A tryptophan within reach of a binder is a rare gift, and this target offers one on a helix, flanked by a proline-containing loop and a run of small and nonpolar residues. The target is a DUF4365 domain-containing protein from Mycobacteriales, and the binder is a 72-residue, three-helix miniprotein. Every structure here is a prediction, and the binding outcomes are derived from scores of those predicted interfaces; nothing was measured.

Target sequence: MAEAASLPLTDQIGRFGVFYVRSLLAQAGVAHSETSGGEDHLAVDVFVNFPSGACVVQVKAGTKARNKDGSITVPVNEDWKTKWAANALPVYLVYVHLEKAPPPDWIGHENLQTVVHAKALWAQVNHVSGTSVGLPRHNQLTADTFALWAEAFDDPVAWGRAAIA

Starting binder: SMDEEIRELSKGADAEGLREAMELLEGWMAPFRKQIEINKKAGNTARTAEIEAKLKLDQRAHELFKEALEAL

Computed backbone of the complex, before any changes:
């Protein structure tokens, strides 16, 4: 173990997931901030600001196996569901899937490029009826996703286009 | 119009796509309802009316996807 490291692995995974999401927001030029550590009652990690409105993001990260159909199932507890349902802003759950389990392999540093071995899926969670949330394979979070989230404030058809495509 | 666009989208959709569109709309309507509640309690009648109008559009879109699903 390197002397520099101090975080338990679970905290390390969580911090990497949040920074991955924030890197996509930065790539998209989207204004955002991270919640403070004392804001646990909100059950969200990132505040996102579009000209059309604001949303909030809860980030999970891990090495969870994908389902046969490519989706990811995230168990959720009643406390999270209650806090998300009480939120006046749209709430998105993002799962950052780490393709390689050991932390040194999360980022590959090659001579001409750097590769981040992660992919993220998302789902909207303001209304969760069960004990888990399914994150569909086609809901990959990329820098292009944020335009969809922004458009939905004023155009209900945006969700149909995303779902039916 | 919104109605025409939804009907056109629905022509190419299977049940799974229509259900997913409805679920996304249901999740989206929830924060609007919460905002209406908050603004009514605060006496912000103009803001309440603005958000109610947005909610009506979502409800109409949800209705049309549901009709398409039921027609399959």
């Amino acid at each position: 173990m390197a002397e520099a490291a101090s975080l338990p692995l679970t905290d390390q995974i969580g911090r990497f997931g949040v920074f991955y999401v924030r890197s996509l927001l930065a790539q998209a030029g989207v204004a955002h901030s991270e919640t403070s550590g004392g804001e646990d009652h909100l059950a969200v990690d990132v505040f996102v600001n579009f000209p059309s409105g604001a949303c909030v993001v809860q980030v999970k990260a891990g090495t969870k196996a994908r389902n046969k159909d490519g989706s990811i199932t995230v168990p959720v507890n009643e406390d999270w569901k209650t806090k998300w349902a009480a939120n006046a802003l749209p709430v998105y759950l993002v799962y950052v899937h780490l393709e390689k389990a050991p932390p040194p392999d999360w980022i590959g540093h090659e001579n001409l490029q750097t590769v981040v071995h992660a992919k993220a899926l998302w789902a909207q969670v303001n209304h969760v009826s069960g004990t888990s949330v399914g994150l569909p394979r086609h809901n990959q979070l990329t820098a292009d996703t944020f335009a969809l989230w922004a458009e939905a404030f004023d155009d209900p058809v945006a969700w149909g286009r995303a779902a039916i495509a | 119009s919104m109605d025409e666009e939804i009907r056109e989208l629905s022509k190419g959709a299977d049940a799974e796509g229509l259900r997913e569109a409805m679920e996304l709309l249901e999740g989206w309507m929830a924060p609007f309802r919460k905002q209406i509640e908050i603004n009514k309690k605060a006496g912000n009648t103009a803001r309440t009316a603005e958000i109610e109008a947005k909610l009506k559009l979502d409800q109409r879109a949800h209705e049309l996807f549901k009709e398409a699903l039921e027609a399959l």

The tryptophan is the target's Trp159. In the starting model, Leu24, Leu25 and Trp28 on the binder's second helix pack against it. Trp28 also reaches the target's Pro90, Ala152 and Phe153, while the first and third helices cover Val157, Arg161 and the loop residue Pro156. Each mutant below was built on the best design so far, called the parent.

## Valine in place of Leu57

With valine in place of Leu57, the binder likely ranks below the parent, which was kept. Leu57 sits on the third helix, where it only grazed the target's Pro156. The mutant's interface was not predicted confidently enough to read a new contact. Valine is smaller, so it may cover less of the nonpolar surface near that proline.

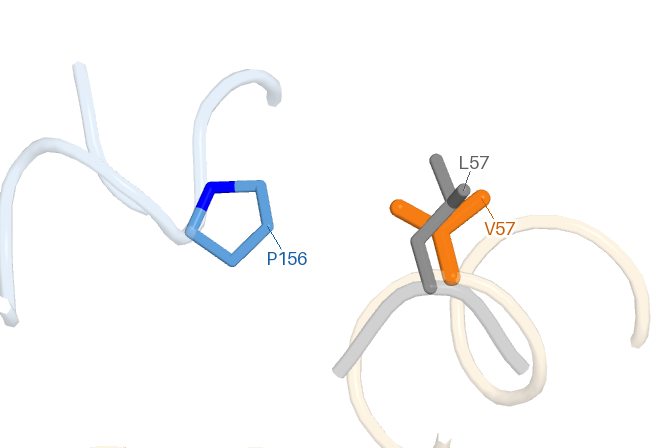
Close-up of valine in place of Leu57, with the old side chain in gray, the new one in orange and the target's Pro156 in blue. Throughout, dashed lines are the polar contacts of just the one model drawn; the text counts only contacts that most of the models share.

## Glutamine in place of Glu5, threonine in place of Phe65

This pair of substitutions, on the first and third helices, is predicted to underperform the parent, which stayed in place. Glu5 had packed on the target's Val157 and formed a salt bridge with its Arg161; Phe65 had packed on Gly160 and Ile164. Neither new residue had a reliable modelled contact. Glutamine has no charge to pair with Arg161, and threonine is smaller and more polar than phenylalanine, so either change could have hurt. The pair cannot say which did.

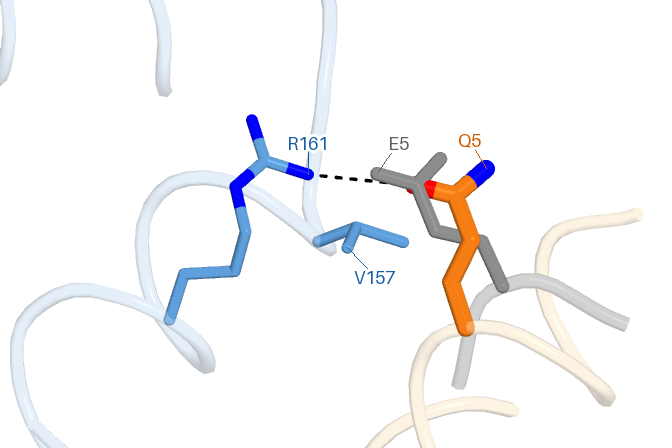
Close-up of glutamine in place of Glu5, with the target's Val157 and Arg161.

## Leucine in place of Asp58

The way I see it, leucine in place of Asp58 is a predicted loss for binding, and the parent was retained. Asp58, on the third helix, had packed against the target's Pro156. Leucine might seem a better partner for a proline, but the model gave no dependable contact for it. The contacts alone don't explain the loss.

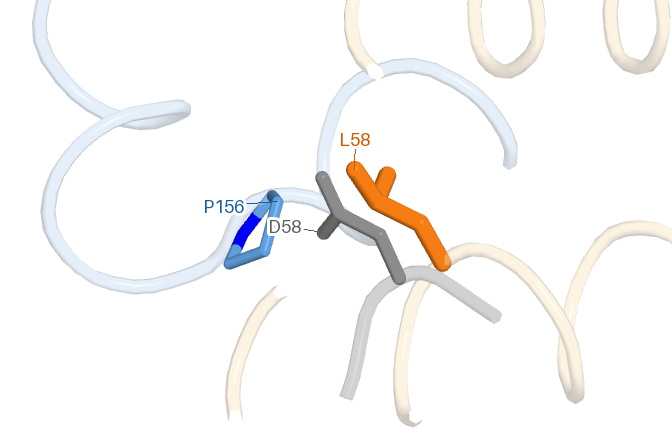
Close-up of leucine in place of Asp58, with the target's Pro156.

## Methionine in place of Leu24, tyrosine in place of Asp58

With methionine in place of Leu24 and tyrosine in place of Asp58, the binder likely ranks above the parent, so this double mutant became the new parent. On the second helix, Leu24 had packed on the target's Trp159; Met24 kept that contact and added Trp122. On the third, Asp58 had only packed on Pro156; Tyr58 kept that and also hydrogen-bonded to the backbone of Ala152, Phe153 and Asp155. Glu20 gained packing on Pro136. Tyrosine offers both an aromatic ring and a polar group, which probably suits this spot, though the two substitutions' shares can't be separated.

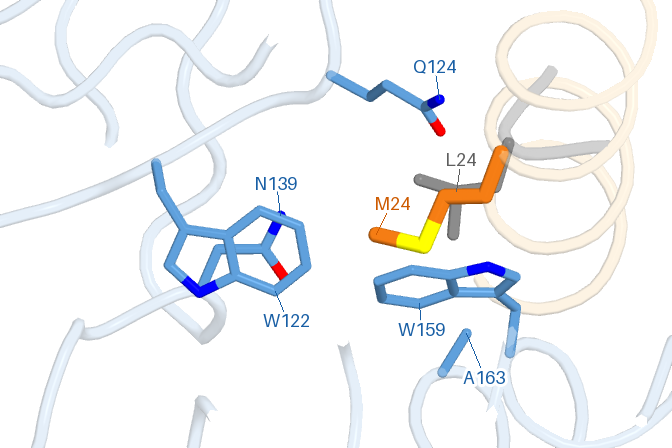
Close-up of methionine in place of Leu24, with the target's Trp122, Gln124, Asn139, Trp159 and Ala163.

## Methionine in place of Ile6, isoleucine in place of Leu57

This pair is predicted to underperform the parent by a wide margin, and it was dropped. Ile6, on the first helix, had packed on the target's Val157, and Leu57 had made slight contact with Pro156. No trustworthy contacts could be read for either replacement. All four side chains are nonpolar, so polarity gives no obvious reason, and the result can't be assigned to one position.

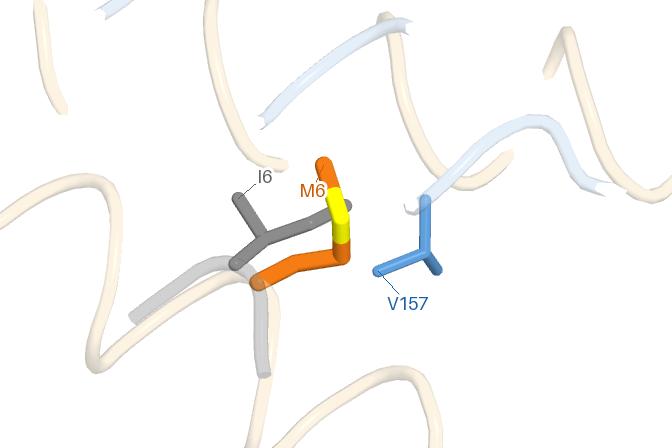
Close-up of methionine in place of Ile6, with the target's Val157.

## Tryptophan in place of Phe65

The way I see it, tryptophan in place of Phe65 is a non-event for predicted binding, and the parent stayed. Phe65, on the third helix, packed on the target's Gly160 and Ile164, and Trp65 did the same. One large aromatic replaced another, which probably explains why so little changed.

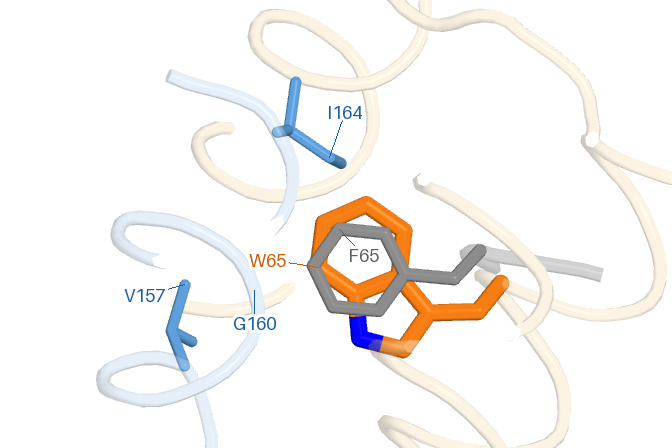
Close-up of tryptophan in place of Phe65, with the target's Val157, Gly160 and Ile164.

## Glutamine in place of Ala21

With glutamine in place of Ala21, the binder likely ranks above the parent, and the mutant took over that role. Ala21, on the second helix, had only brushed the target's Gly160 and Ala163. Gln21 packed on Gly160 and Ile164, and its side chain hydrogen-bonded to the backbone of Gly160. That longer, polar side chain may account for the gain. Elsewhere, Ala61 began packing on Pro156, while Met2 lost that residue and Phe65 lost its contacts with Gly160 and Ile164.

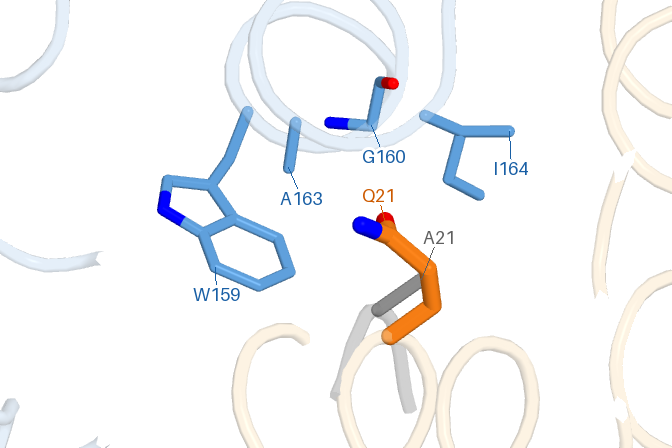
Close-up of glutamine in place of Ala21, with the target's Trp159, Gly160, Ala163 and Ile164.

## Arginine in place of Gln35

Arginine in place of Gln35 is predicted to match the parent, which was kept. Gln35, on the second helix, packed on the target's Ala88 and hydrogen-bonded to its backbone. Arg35 kept the packing but lost the hydrogen bond, while Met2 gained packing on Pro156. The retained contact with Ala88 may be why the change was tolerated.

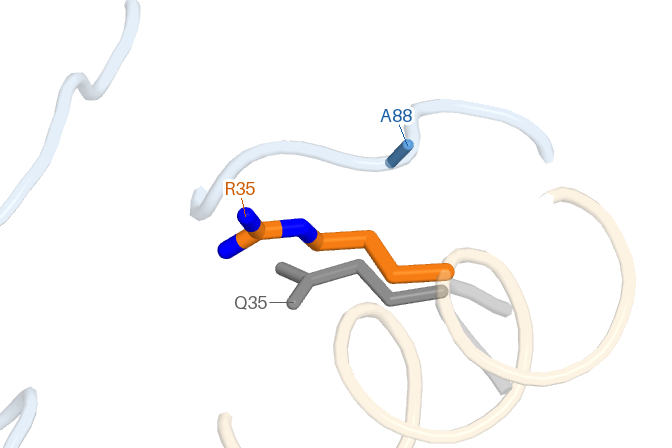
Close-up of arginine in place of Gln35, with the target's Ala88.

## Aspartate in place of Ala61

The way I see it, aspartate in place of Ala61 is a large predicted loss for binding, and the parent was carried on. Ala61, on the third helix, had packed on the target's Pro156. No contact could be assigned to Asp61 with confidence. Placing a charge against a nonpolar proline is the likely problem.

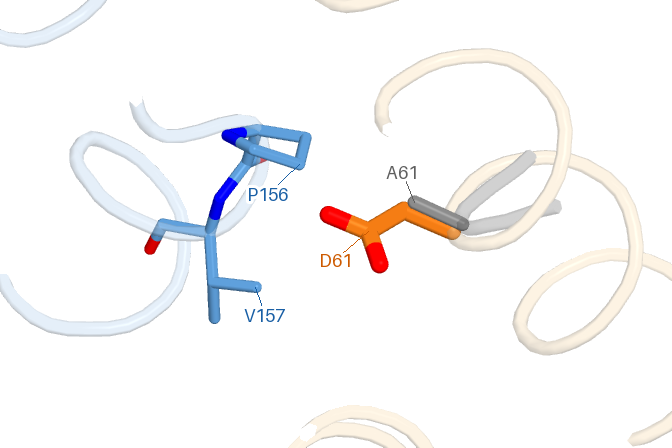
Close-up of aspartate in place of Ala61, with the mutant laid onto the earlier design's pose and the target's Pro156 and Val157 shown.

## Phenylalanine in place of Leu57, arginine in place of Tyr58

With phenylalanine in place of Leu57 and arginine in place of Tyr58, the binder likely ranks far below the parent, which was retained. Phe57 still made only marginal contact with the target's Pro156. Arg58 kept packing on that proline and hydrogen-bonded to the backbone of Ala152 and Phe153, where Tyr58 had bonded to that of Ala152, Asp154 and Asp155. Leu9 and Glu5 picked up contacts, but Met2 lost Val157, Gln21 lost packing on Gly160, and Trp28 lost its backbone hydrogen bond to Gln124. Arginine lacks tyrosine's aromatic ring, which may matter, but the paired substitution leaves the cause open.

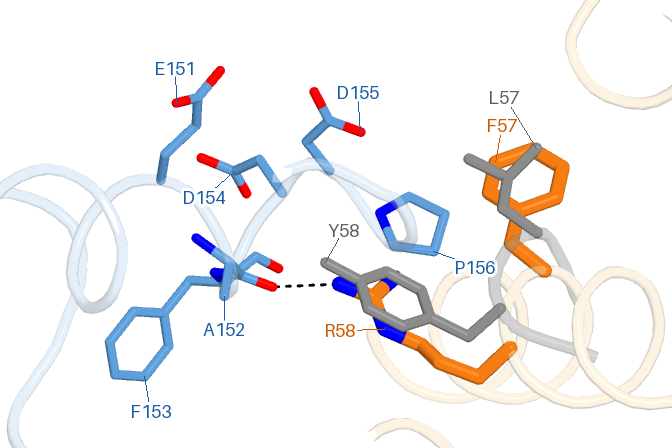
Close-up of phenylalanine in place of Leu57 and arginine in place of Tyr58, with the target's Glu151, Ala152, Phe153, Asp154, Asp155 and Pro156.

## Valine in place of Trp28

Valine in place of Trp28 is predicted to underperform the parent, so the tryptophan stayed. Trp28, on the second helix, packed on the target's Gln124, Ala152 and Trp159, with a backbone hydrogen bond to Gln124. Val28 just touched Ala152. Leu9 gained Gly160, but Met2 lost Val157. Valine is probably too small to replace the tryptophan's broad contact.

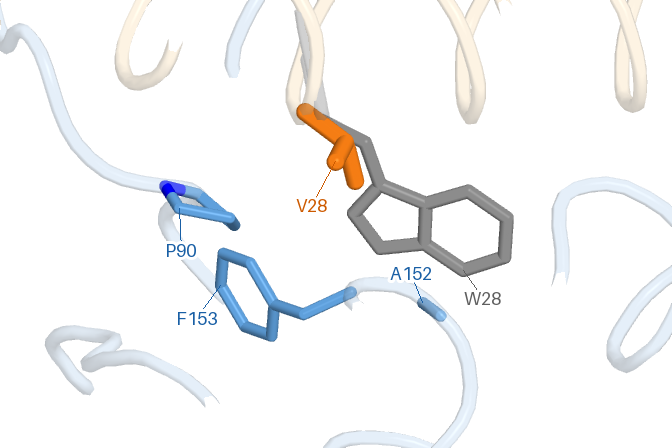
Close-up of valine in place of Trp28, with the old binder laid onto the new pose and the target's Pro90, Ala152 and Phe153 shown.

## Glutamate in place of Tyr58

The way I see it, glutamate in place of Tyr58 is a large predicted loss for binding, and the parent held. Tyr58 had packed on the target's Pro156 and hydrogen-bonded to the backbone of Ala152, Asp154 and Asp155. The contacts of Glu58 could not be modelled reliably. A negative charge beside the target's two aspartates is likely unfavorable.

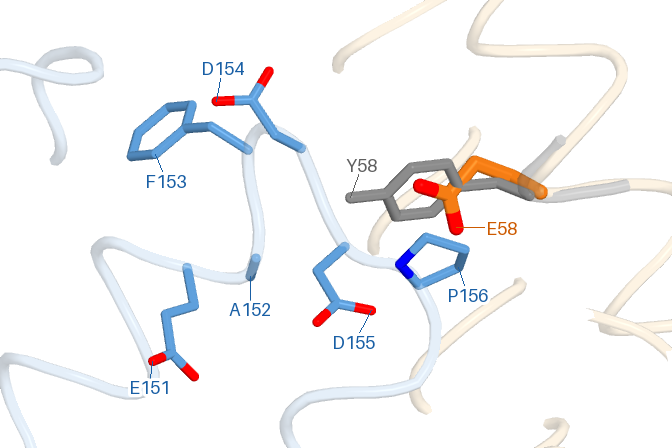
Close-up of glutamate in place of Tyr58, with the mutant laid onto the earlier design's pose and the target's Glu151, Ala152, Phe153, Asp154, Asp155 and Pro156 shown.

## Valine in place of Pro31

With valine in place of Pro31, the binder likely ranks far above the parent, and this mutant became the next parent. Pro31, on the second helix, had packed on the target's Ala88, Leu89 and Asn126. Val31 kept Leu89 and Asn126 and exchanged Ala88 for Pro90, while Gly27 lost a backbone hydrogen bond to Gln124. A nonpolar side chain suits Leu89 and Pro90, but such a modest exchange of contacts doesn't explain so large a gain.

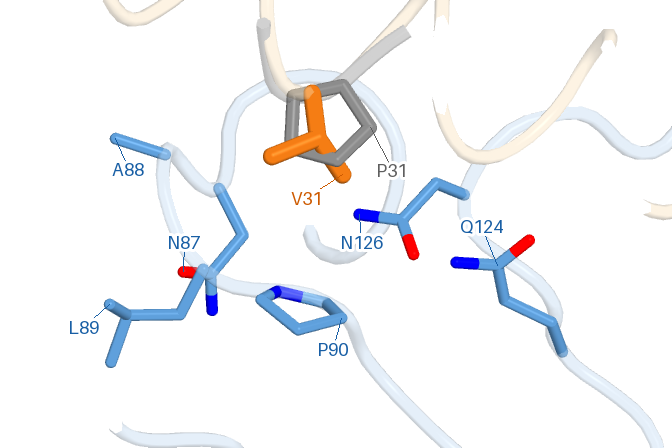
Close-up of valine in place of Pro31, with the target's Asn87, Ala88, Leu89, Pro90, Gln124 and Asn126.

## Isoleucine in place of Met24

Isoleucine in place of Met24 is predicted to match the parent, which was kept. Both side chains packed on the target's Trp159. Around them, Glu16 gained a salt bridge with Arg137, Gln21 packed on Trp159, and Trp28 hydrogen-bonded to Gln124, with no overall predicted benefit. Both residues are nonpolar, which probably explains the tolerance.

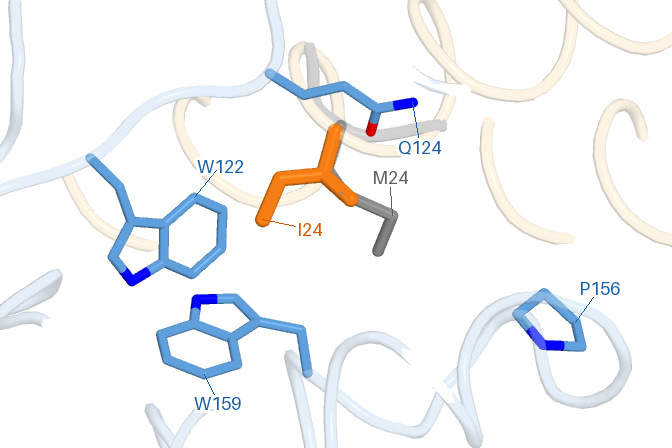
Close-up of isoleucine in place of Met24, with the target's Trp122, Gln124, Pro156 and Trp159.

## Leucine in place of Phe32

The way I see it, leucine in place of Phe32 is a non-event for predicted binding, and the parent remained. Phe32, on the second helix, made only fleeting contact with the target's Phe153, and Leu32 held no lasting contact at all. With so little at stake, a small effect is unsurprising.

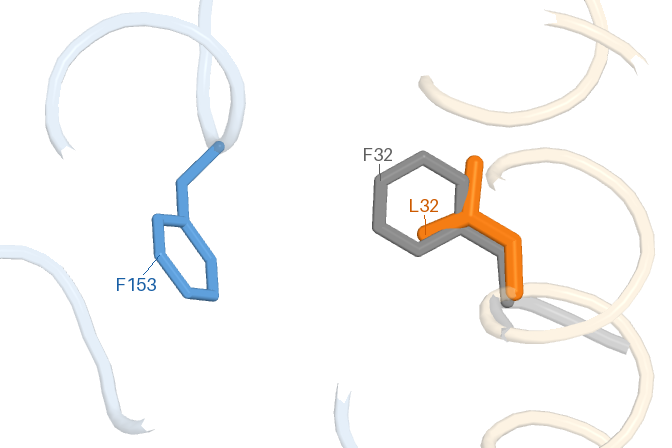
Close-up of leucine in place of Phe32, with the target's Phe153.

## Serine in place of Trp28

With serine in place of Trp28, the binder likely ranks far below the parent, which was kept. Trp28 had packed on the target's Pro90, Gln124, Ala152 and Phe153. Ser28 held on to Phe153 and made a backbone hydrogen bond to Gln124, but the other packing was gone. Val31 and Phe32 gained contact with Phe153 and Leu9 with Gly160, while Met2 lost Val157. Serine is small and polar, so it likely can't fill the tryptophan's place.

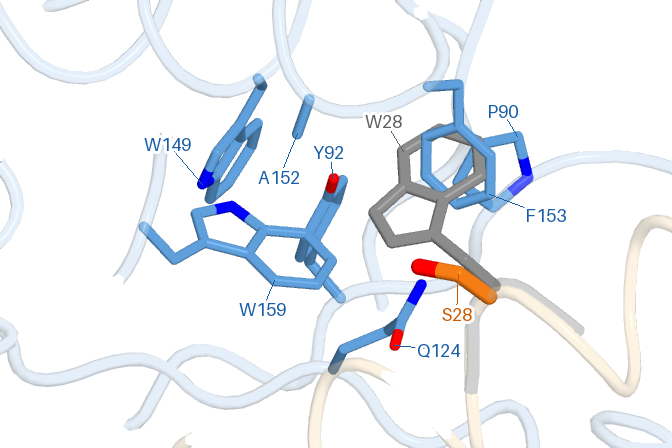
Close-up of serine in place of Trp28, with the target's Pro90, Tyr92, Gln124, Trp149, Ala152, Phe153 and Trp159.

## What this target wants from a binder

The best design overall was the valine-31 mutant, which also carries Gln21, Met24 and Tyr58. It is predicted to bind far better than the starting design.

Final binder: SMDEEIRELSKGADAEGLREQMEMLEGWMAVFRKQIEINKKAGNTARTAEIEAKLKLYQRAHELFKEALEAL

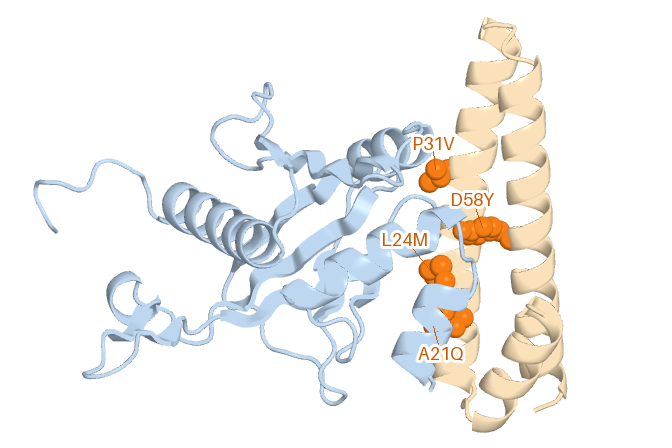
The whole final complex, with the target in pale blue, the binder in pale orange and the side chains that differ from the start as orange spheres.

The predictions favor a large aromatic at position 28, in the middle of the second helix, where it spans the target's Pro90, Gln124, Ala152 and Phe153. Both smaller replacements lost. On the same helix, they favor a nonpolar residue at 24 against Trp159, with methionine and isoleucine about equal; valine over proline at 31, near Leu89 and Pro90; and a longer polar side chain at 21 that can reach the backbone of Gly160. Position 35 accepted glutamine or arginine beside Ala88, and position 32 mattered little when phenylalanine became leucine.

On the third helix, tyrosine is the favored residue at 58, where it meets Pro156 and nearby backbone. Its arrival came together with Met24, so its own share of that gain is unknown, but changing it to glutamate alone was strongly unfavorable. Arginine there also fared badly, though alongside a change at 57. Leucine is the safest choice at 57: valine alone lost, and isoleucine and phenylalanine were tried only in losing pairs. Position 61 favors small, uncharged alanine over aspartate. Position 65 accepted either large aromatic, while threonine appeared only in a losing pair.

On the first helix, Glu5 pairs with the target's Arg161 and Ile6 packs on Val157. Both are sensible to keep, though each was changed only alongside another residue. Above all, the predictions advise against shrinking the central tryptophan or placing negative charge on the third helix where it faces Pro156 and the neighboring aspartates.